# Reshaping a nanobody against a Campylobacteraceae Hpt domain

The target is an Hpt (histidine phosphotransfer) domain-containing protein from a Campylobacteraceae bacterium, and the sequence used may be just one domain of it.

Target sequence: MKIDIESLAAKLGFENEEVAMLLEMFLETAHASMQALKVAIEMDDFDAIREHAHSIKGSAANLTLEPLYLAAKTLEEAAKAQQAIDYMQHYAQLEALISEISVPEVI

Starting nanobody: QVQLQESGGGLVQAGGSLRLSCVASGRTSDIPLIVWFRQAPGKERKFVAAIINGATSYAESVKGRFTISRDNAKNTVHLQMNSLKPEDTAVYYCHSNDLVEDQDYWGKGTQVTVSS

Structure prediction before any mutation:
Amino acid sequence: MKIDIESLAAKLGFENEEVAMLLEMFLETAHASMQALKVAIEMDDFDAIREHAHSIKGSAANLTLEPLYLAAKTLEEAAKAQQAIDYMQHYAQLEALISEISVPEVI
Amino acid sequence: QVQLQESGGGLVQAGGSLRLSCVASGRTSDIPLIVWFRQAPGKERKFVAAIINGATSYAESVKGRFTISRDNAKNTVHLQMNSLKPEDTAVYYCHSNDLVEDQDYWGKGTQVTVSS
Repeated sequence: MKIDIESLAAKLGFENEEVAMLLEMFLETAHASMQALKVAIEMDDFDAIREHAHSIKGSAANLTLEPLYLAAKTLEEAAKAQQAIDYMQHYAQLEALISEISVPEVI
Repeated sequence: QVQLQESGGGLVQAGGSLRLSCVASGRTSDIPLIVWFRQAPGKERKFVAAIINGATSYAESVKGRFTISRDNAKNTVHLQMNSLKPEDTAVYYCHSNDLVEDQDYWGKGTQVTVSS
């Protein structure tokens, strides 16, 4: 997903530099959760899928990253209900959203 | 509705230590992002430290002296402040945001005073 740093900073009550730093922290933890999520999907471990999707959903909500929040929520709810969906396709959608996040360097 | 409450402030000599706590209570039990700010008299509020899940970051002025940590069992985030300086004197606030409620949450603040 694309990030408008000024809009996000105003919404969160931070300066642009602070938002850039929070986004870097988010990406670090999100990448770790995505790795664990992929393993959980490969193992058909619904409790682990729900757990890791929940982690991404929560931090996305705190940073007001709505597309990520919604995508993670869908995956969490499907896993909680043990629905027969294409979990790897939903994982790929999450990965694409996260990969489009770029943190501008502060000059 | 989420409520944040700071505690652990006080008066300390330069070089001393304090441990601040931010307790989250209310409907949400999982707040991945907590940010500490501080505001000195007559100055703007400034970032101090943040924690998102397991990742942490610090303002340059406090790196190596302050440590932020989380106790999820108690919905509490701590700010361990070591090697305190008079420049650290401020009211310290914890802060979070919630997309679902479209709200930001601030504590009432805890005073930290560092005497030289």

Numbering runs sequentially along each chain, without an antibody scheme. The site is mostly helical. One stretch of the target contributes Leu12, the loop residue Phe14, Met21, Leu22, Met25, Phe26, Glu28 and Thr29. Another contributes His54, Gly58, Ser59, Ala61, Asn62, Leu63 and Tyr69.

All structures and effects on binding described here are computed, not measured. Each variant is made from the best design so far, the parent sequence, and compared with it. Changes are always in the nanobody.

## 1. Leu33 to Asp, Ser57 to Asp

Changing Leu33 to Asp in CDR1 and Ser57 to Asp in CDR2 is predicted to be deleterious. In the parent sequence, Leu33 rests against target Asn62 and Leu63, with a backbone hydrogen bond to Asn62, while Ser57 lies on target Met21 and Met25. The variant cannot be placed reliably on the target. Burying carboxylates against largely nonpolar surfaces is probably costly, though either change could be responsible.

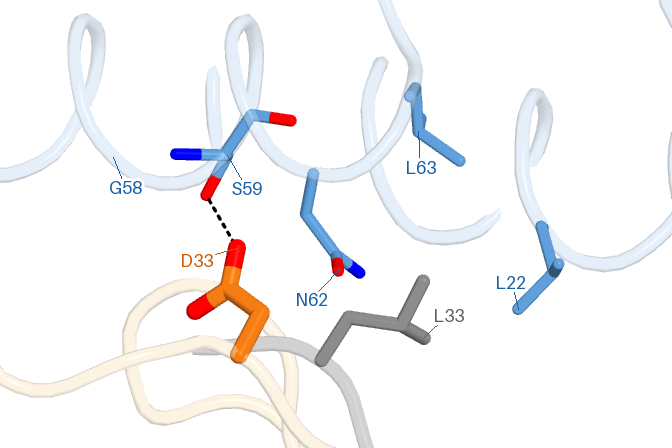
Leu33 to Asp near target Leu22, Asn62 and Leu63, with the old side chain gray, the new one orange and target residues blue. These views use one predicted model apiece and draw its polar contacts as dashes; the text follows the consensus of the predictions, so the two can differ.

## 2. Leu33 to Glu, Ser57 to Lys

With Leu33 to Glu and Ser57 to Lys, predicted binding is again weaker. No dependable arrangement of the complex emerges. Glutamate reaches farther than aspartate but still brings a charge to where leucine meets target Leu63. That suggests position 33 prefers a hydrophobic side chain, although the lysine's effect cannot be separated out.

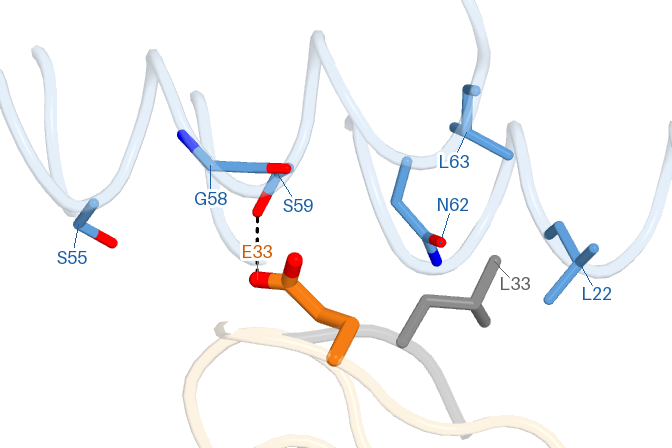
Leu33 to Glu among target Leu22, Ser59, Asn62 and Leu63.

## 3. Ser57 to Met

Ser57 to Met, on its own, gives a predicted loss. Methionine looks like a natural partner for target Met21 and Met25, which the serine already touches, yet the binding mode becomes uncertain. The contacts do not explain why, but extra nonpolar bulk here is evidently not sufficient.

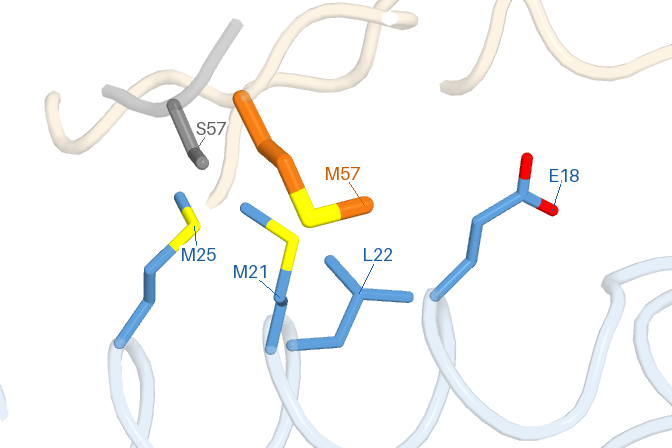
Ser57 to Met beside target Glu18, Met21, Leu22 and Met25.

## 4. Val35 to Arg, Thr56 to Ile

Combining Val35 to Arg in CDR1 with Thr56 to Ile in CDR2 weakens predicted binding. Val35 sits against target Phe14, as do the nanobody's Phe37 and His95, whereas Thr56 only grazes target Met25. The variant has no trustworthy placement. A long, charged arginine crowding the cluster around Phe14 is the likelier cause, but it is not tested alone.

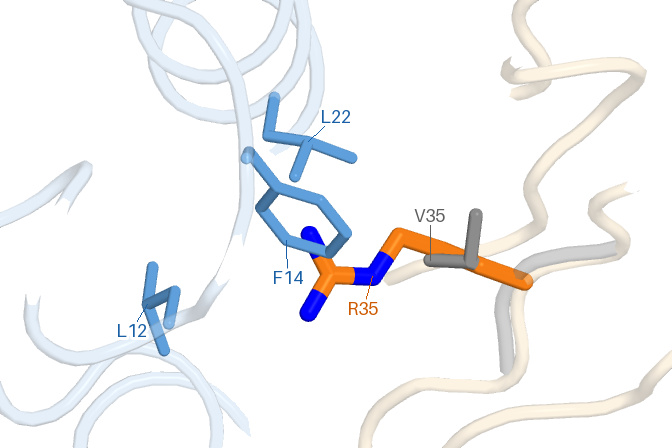
Val35 to Arg, laid onto the parent's pose, near target Leu12, Phe14 and Leu22.

## 5. Ile51 to Tyr, Ile52 to Val

The CDR2 pair Ile51 to Tyr and Ile52 to Val is predicted to be deleterious. Ile51 hardly reaches target Met25, but Ile52 nestles among target Met25, Phe26, Ser59 and Leu63. The new complex is too uncertain to read. Valine may fill that hollow less well, or tyrosine may disturb the base of the loop.

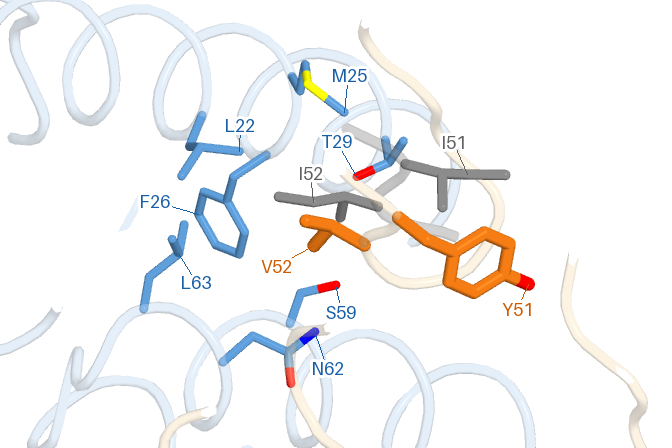
Ile51 to Tyr and Ile52 to Val near target Met25, Phe26, Ser59 and Leu63.

## 6. Ile52 to Thr

Predicted binding is weaker with Ile52 to Thr alone, so the starting design remains the parent sequence. Isoleucine's contacts with both stretches of the site give way to an ill-defined complex. Threonine keeps the branched shape but is smaller and polar, so I infer that this hollow needs a sizeable hydrocarbon side chain.

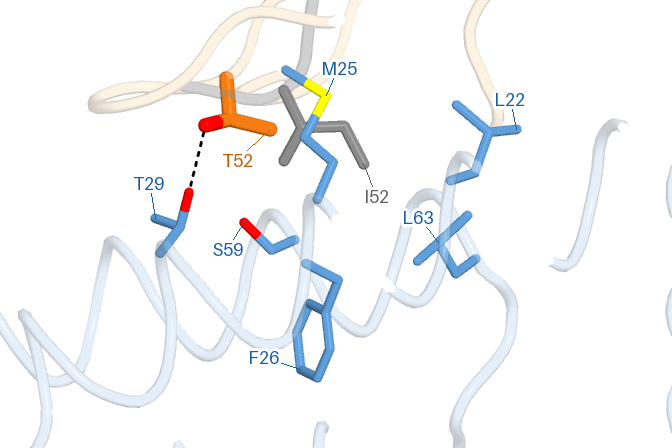
Ile52 to Thr facing target Leu22, Met25, Phe26 and Leu63.

## 7. Pro32 to His

Pro32 to His in CDR1 produces a large predicted gain and is carried forward. Like proline, histidine lies over target Gly58 and Ser59, but it adds a backbone hydrogen bond to target Asn62. Its neighbors adjust too: nanobody Asp30 trades its hydrogen bond to target His54 for a backbone bond to Asn62, and the backbone of nanobody Ser29 bonds to His54.

Proline restricts the main chain and has no amide hydrogen to donate, so replacing it plausibly lets the loop settle around Asn62. The target's glycine, lacking a side chain, may also leave room for the flat imidazole ring.

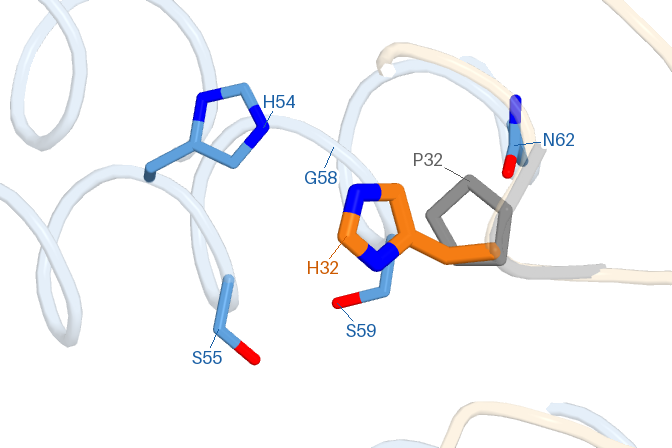
Pro32 to His alongside target His54, Gly58, Ser59 and Asn62.

## 8. Ala55 to Gly

Ala55 to Gly in CDR2 is predicted to be strongly deleterious. The alanine leans on target Met25, and without its methyl group the nanobody finds no convincing position. Losing that small nonpolar contact and loosening the backbone could both contribute.

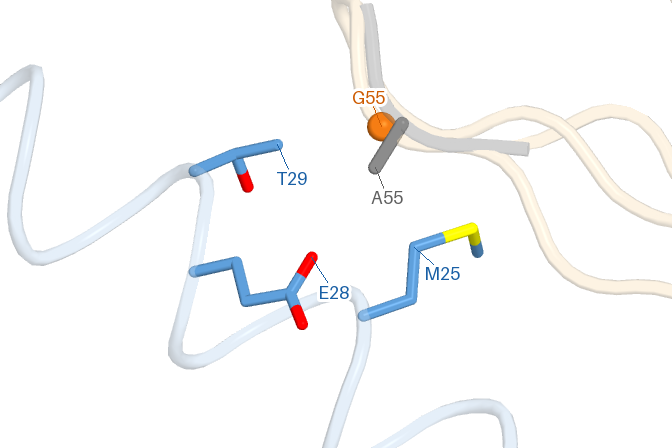
Ala55 to Gly near target Met25, Glu28 and Thr29.

## 9. Ala55 to His

With Ala55 to His, predicted binding is much weaker. Histidine contacts target Glu28 and Thr29 in place of Met25, while nanobody Ile52 shifts from target Leu22 to Ser59. Since both a smaller and a larger residue fare badly, alanine seems to be about the size that fits against Met25, and it stays.

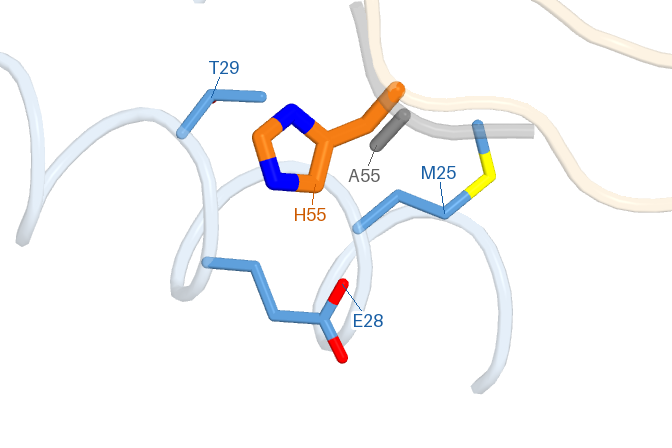
Ala55 to His near target Met25, Glu28 and Thr29.

## 10. Ile52 to Leu, Asp104 to Asn

Together, Ile52 to Leu and Asp104 to Asn are predicted to be beneficial, and both enter the parent sequence. Leucine keeps the contacts with target Met25 and Phe26 and exchanges Leu22 for Ser59. In CDR3, Asp104 has no consistent partner, whereas Asn104 brushes target Lys11 and Leu12. Leucine's branching may suit the hollow better, or a neutral amide may sit more easily at the rim. This variant cannot distinguish the two.

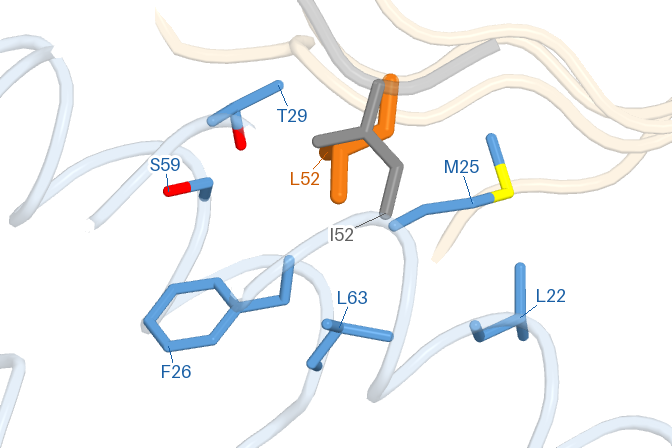
Ile52 to Leu among target Leu22, Met25, Phe26 and Ser59.

## 11. Ile31 to Val, Gly54 to Ser

Ile31 to Val in CDR1 with Gly54 to Ser in CDR2 is predicted to be neutral, and the pair is not kept. Before and after, position 31 only skims target Asn62 and position 54 only skims target Thr29. Such marginal contacts appear to tolerate modest changes.

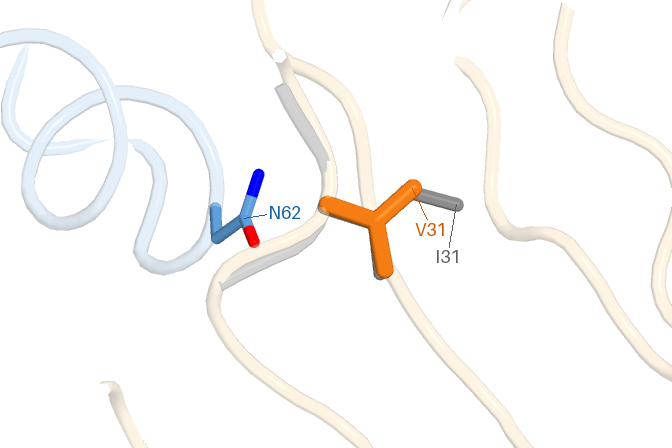
Ile31 to Val beside target Asn62.

## 12. Ser29 to Gly, Ile31 to Phe

Ser29 to Gly and Ile31 to Phe leave predicted binding about the same, so the parent sequence stands. Glycine gives up serine's faint contact with target His54, and phenylalanine engages target Asn62 no more than isoleucine does. Nanobody Asp30 regains its hydrogen bond to His54 and loses its backbone bond to Asn62, perhaps an even trade.

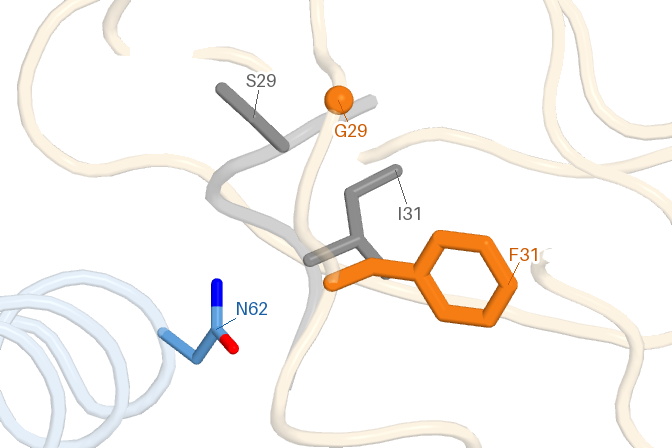
Ser29 to Gly and Ile31 to Phe, shown with target Asn62.

## 13. Ala50 to Leu, Ile51 to Pro

Changing Ala50 to Leu and Ile51 to Pro brings a large predicted loss. At the start of CDR2, Ala50 sits directly against target Met25, which Ile51 scarcely meets. The variant's orientation on the target is unresolved. Leucine may be too large for the space, and proline may distort the strand leading into the loop.

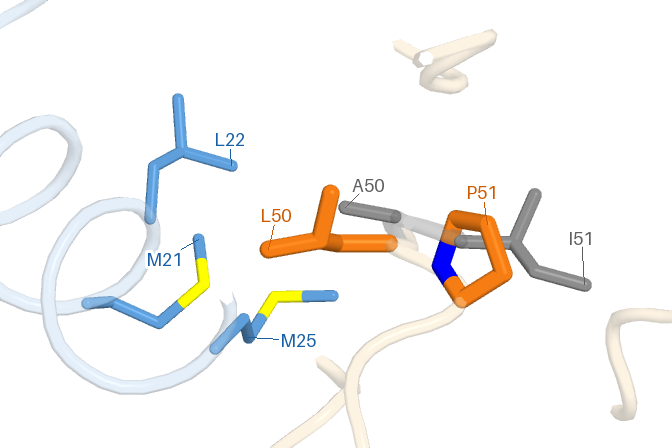
Ala50 to Leu and Ile51 to Pro, laid onto the parent's pose, near target Met21, Leu22 and Met25.

## 14. Leu52 to Ile, Asn97 to Leu

Reverting Leu52 to Ile while changing Asn97 to Leu in CDR3 is predicted to be deleterious. Ile52 keeps leucine's partners and adds target Leu63. Leu97 retains the contact with target Leu12 and the backbone bond to Asn62, and adds Thr64. Nanobody Asn53 also gains a hydrogen bond to target Ser59, and nanobody Glu44 no longer lies close to the like-charged target Glu15.

These contacts look favorable and do not explain the outcome. It is consistent with a preference for leucine at 52, but neither change is isolated.

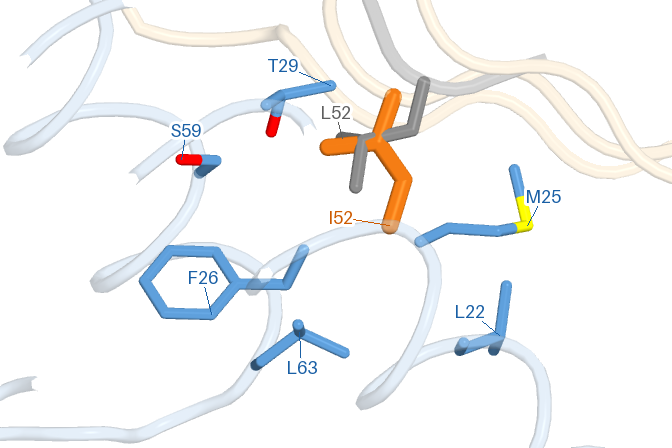
Leu52 to Ile among target Met25, Phe26, Ser59 and Leu63.

## 15. Ala50 to Glu, Asp102 to Ala

With Ala50 to Glu and Asp102 to Ala, predicted binding is far weaker. No reliable complex is obtained. Asp102 in CDR3 makes only glancing contact with target Lys11, so suspicion falls on the larger, charged glutamate next to target Met25. Both variants that enlarge Ala50 suffer badly, although each carries a second change.

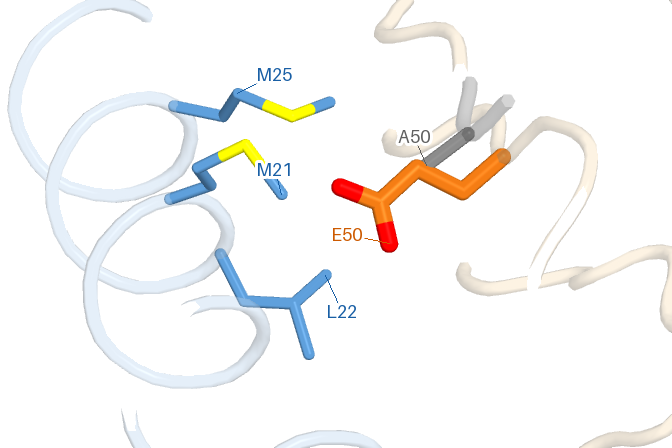
Ala50 to Glu facing target Met21, Leu22 and Met25.

## 16. Ile31 to Thr, Ser57 to Arg

Ile31 to Thr plus Ser57 to Arg yields a predicted gain and becomes the parent sequence. Position 31 still only grazes target Asn62. Arginine preserves serine's contacts with target Met21 and Met25 and adds a salt bridge to target Glu28.

The bridge is the most plausible explanation, though the threonine may contribute. Arginine can lay its aliphatic stem across the methionines and present a positive charge beyond them, which neither aspartate nor methionine can do. Lysine might, but in variant 2 it comes with Leu33 to Glu, which could mask a benefit.

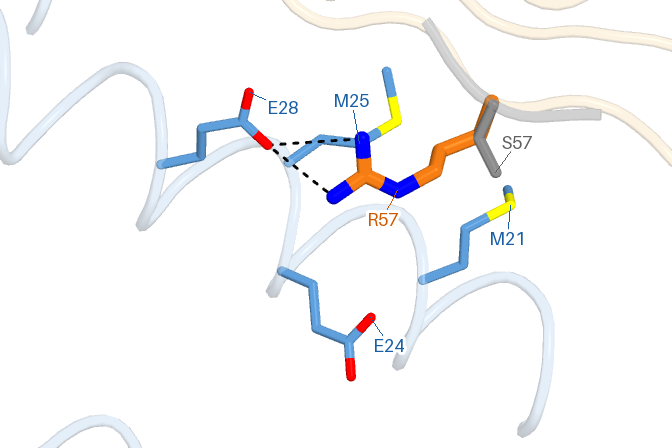
Ser57 to Arg with target Met21, Glu24, Met25 and Glu28.

## 17. Thr31 to Val, Asn97 to Ser

After Thr31 to Val and Asn97 to Ser, predicted binding is stronger, and both are kept. Val31 loses threonine's light touch on target Asn62. Ser97 gives up the contact with target Leu12, keeps its backbone bond to Asn62 and adds a hydrogen bond to that residue's main chain. The short hydroxyl side chain may be well placed for this, though the two changes are not tested separately.

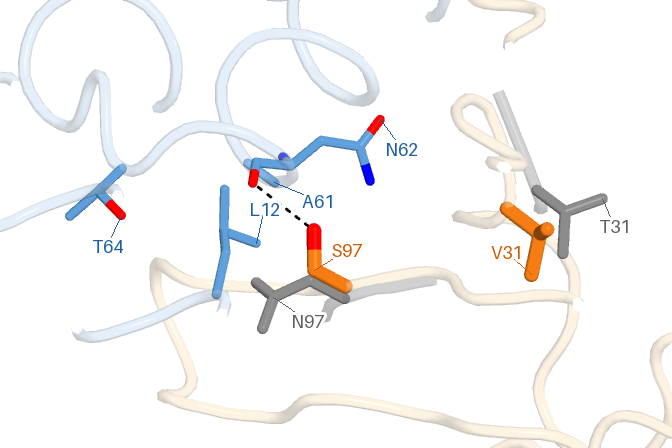
Asn97 to Ser and Thr31 to Val near target Leu12, Ala61, Asn62 and Thr64.

## What this target wants from a binder

Variant 17 is the best overall, with predicted binding far stronger than at the start. It carries Ile31 to Val, Pro32 to His, Ile52 to Leu, Ser57 to Arg, Asn97 to Ser and Asp104 to Asn.

Final nanobody: QVQLQESGGGLVQAGGSLRLSCVASGRTSDVHLIVWFRQAPGKERKFVAAILNGATRYAESVKGRFTISRDNAKNTVHLQMNSLKPEDTAVYYCHSSDLVEDQNYWGKGTQVTVSS

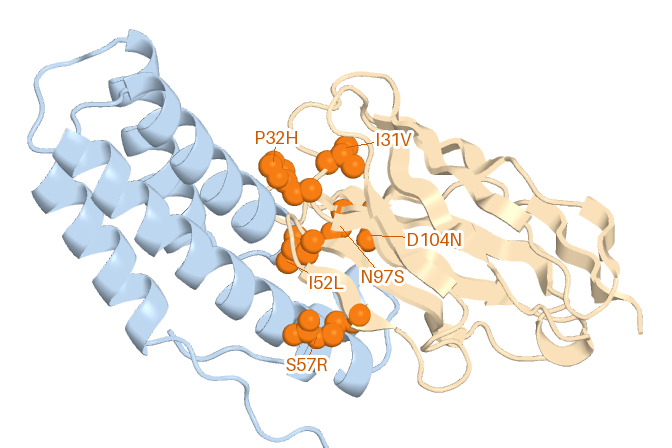
The final complex, with the target pale blue, the nanobody pale orange and side chains that differ from the start as orange spheres.

The predictions favor a close nonpolar fit around target Met25: small alanines at binder positions 50 and 55, and a leucine at 52 that also reaches target Phe26. At the edge of this patch they favor an arginine at 57, long enough to pair with target Glu28.

Around target Asn62, they favor hydrogen bonds involving the main chain, supplied by binder Leu33 and Ser97, with Leu99 bonded backbone to backbone with target Ala61. Histidine at 32 is the one predicted gain traced to a single change. In the final model it covers target Gly58 and hydrogen bonds to His54. Target Phe14 is enclosed by the rings of binder Phe37, His95 and Trp106, which, like Leu99, are never varied.

The predictions argue against proline at 32, a small polar residue at 52, glycine or histidine at 55 and methionine at 57. Less certainly, because the changes come in pairs, they disfavor charge at 33, 35 or 50, extra bulk at 50, and tyrosine or proline at 51. Overall, they favor a snug, uncharged center with complementary charge at the rim.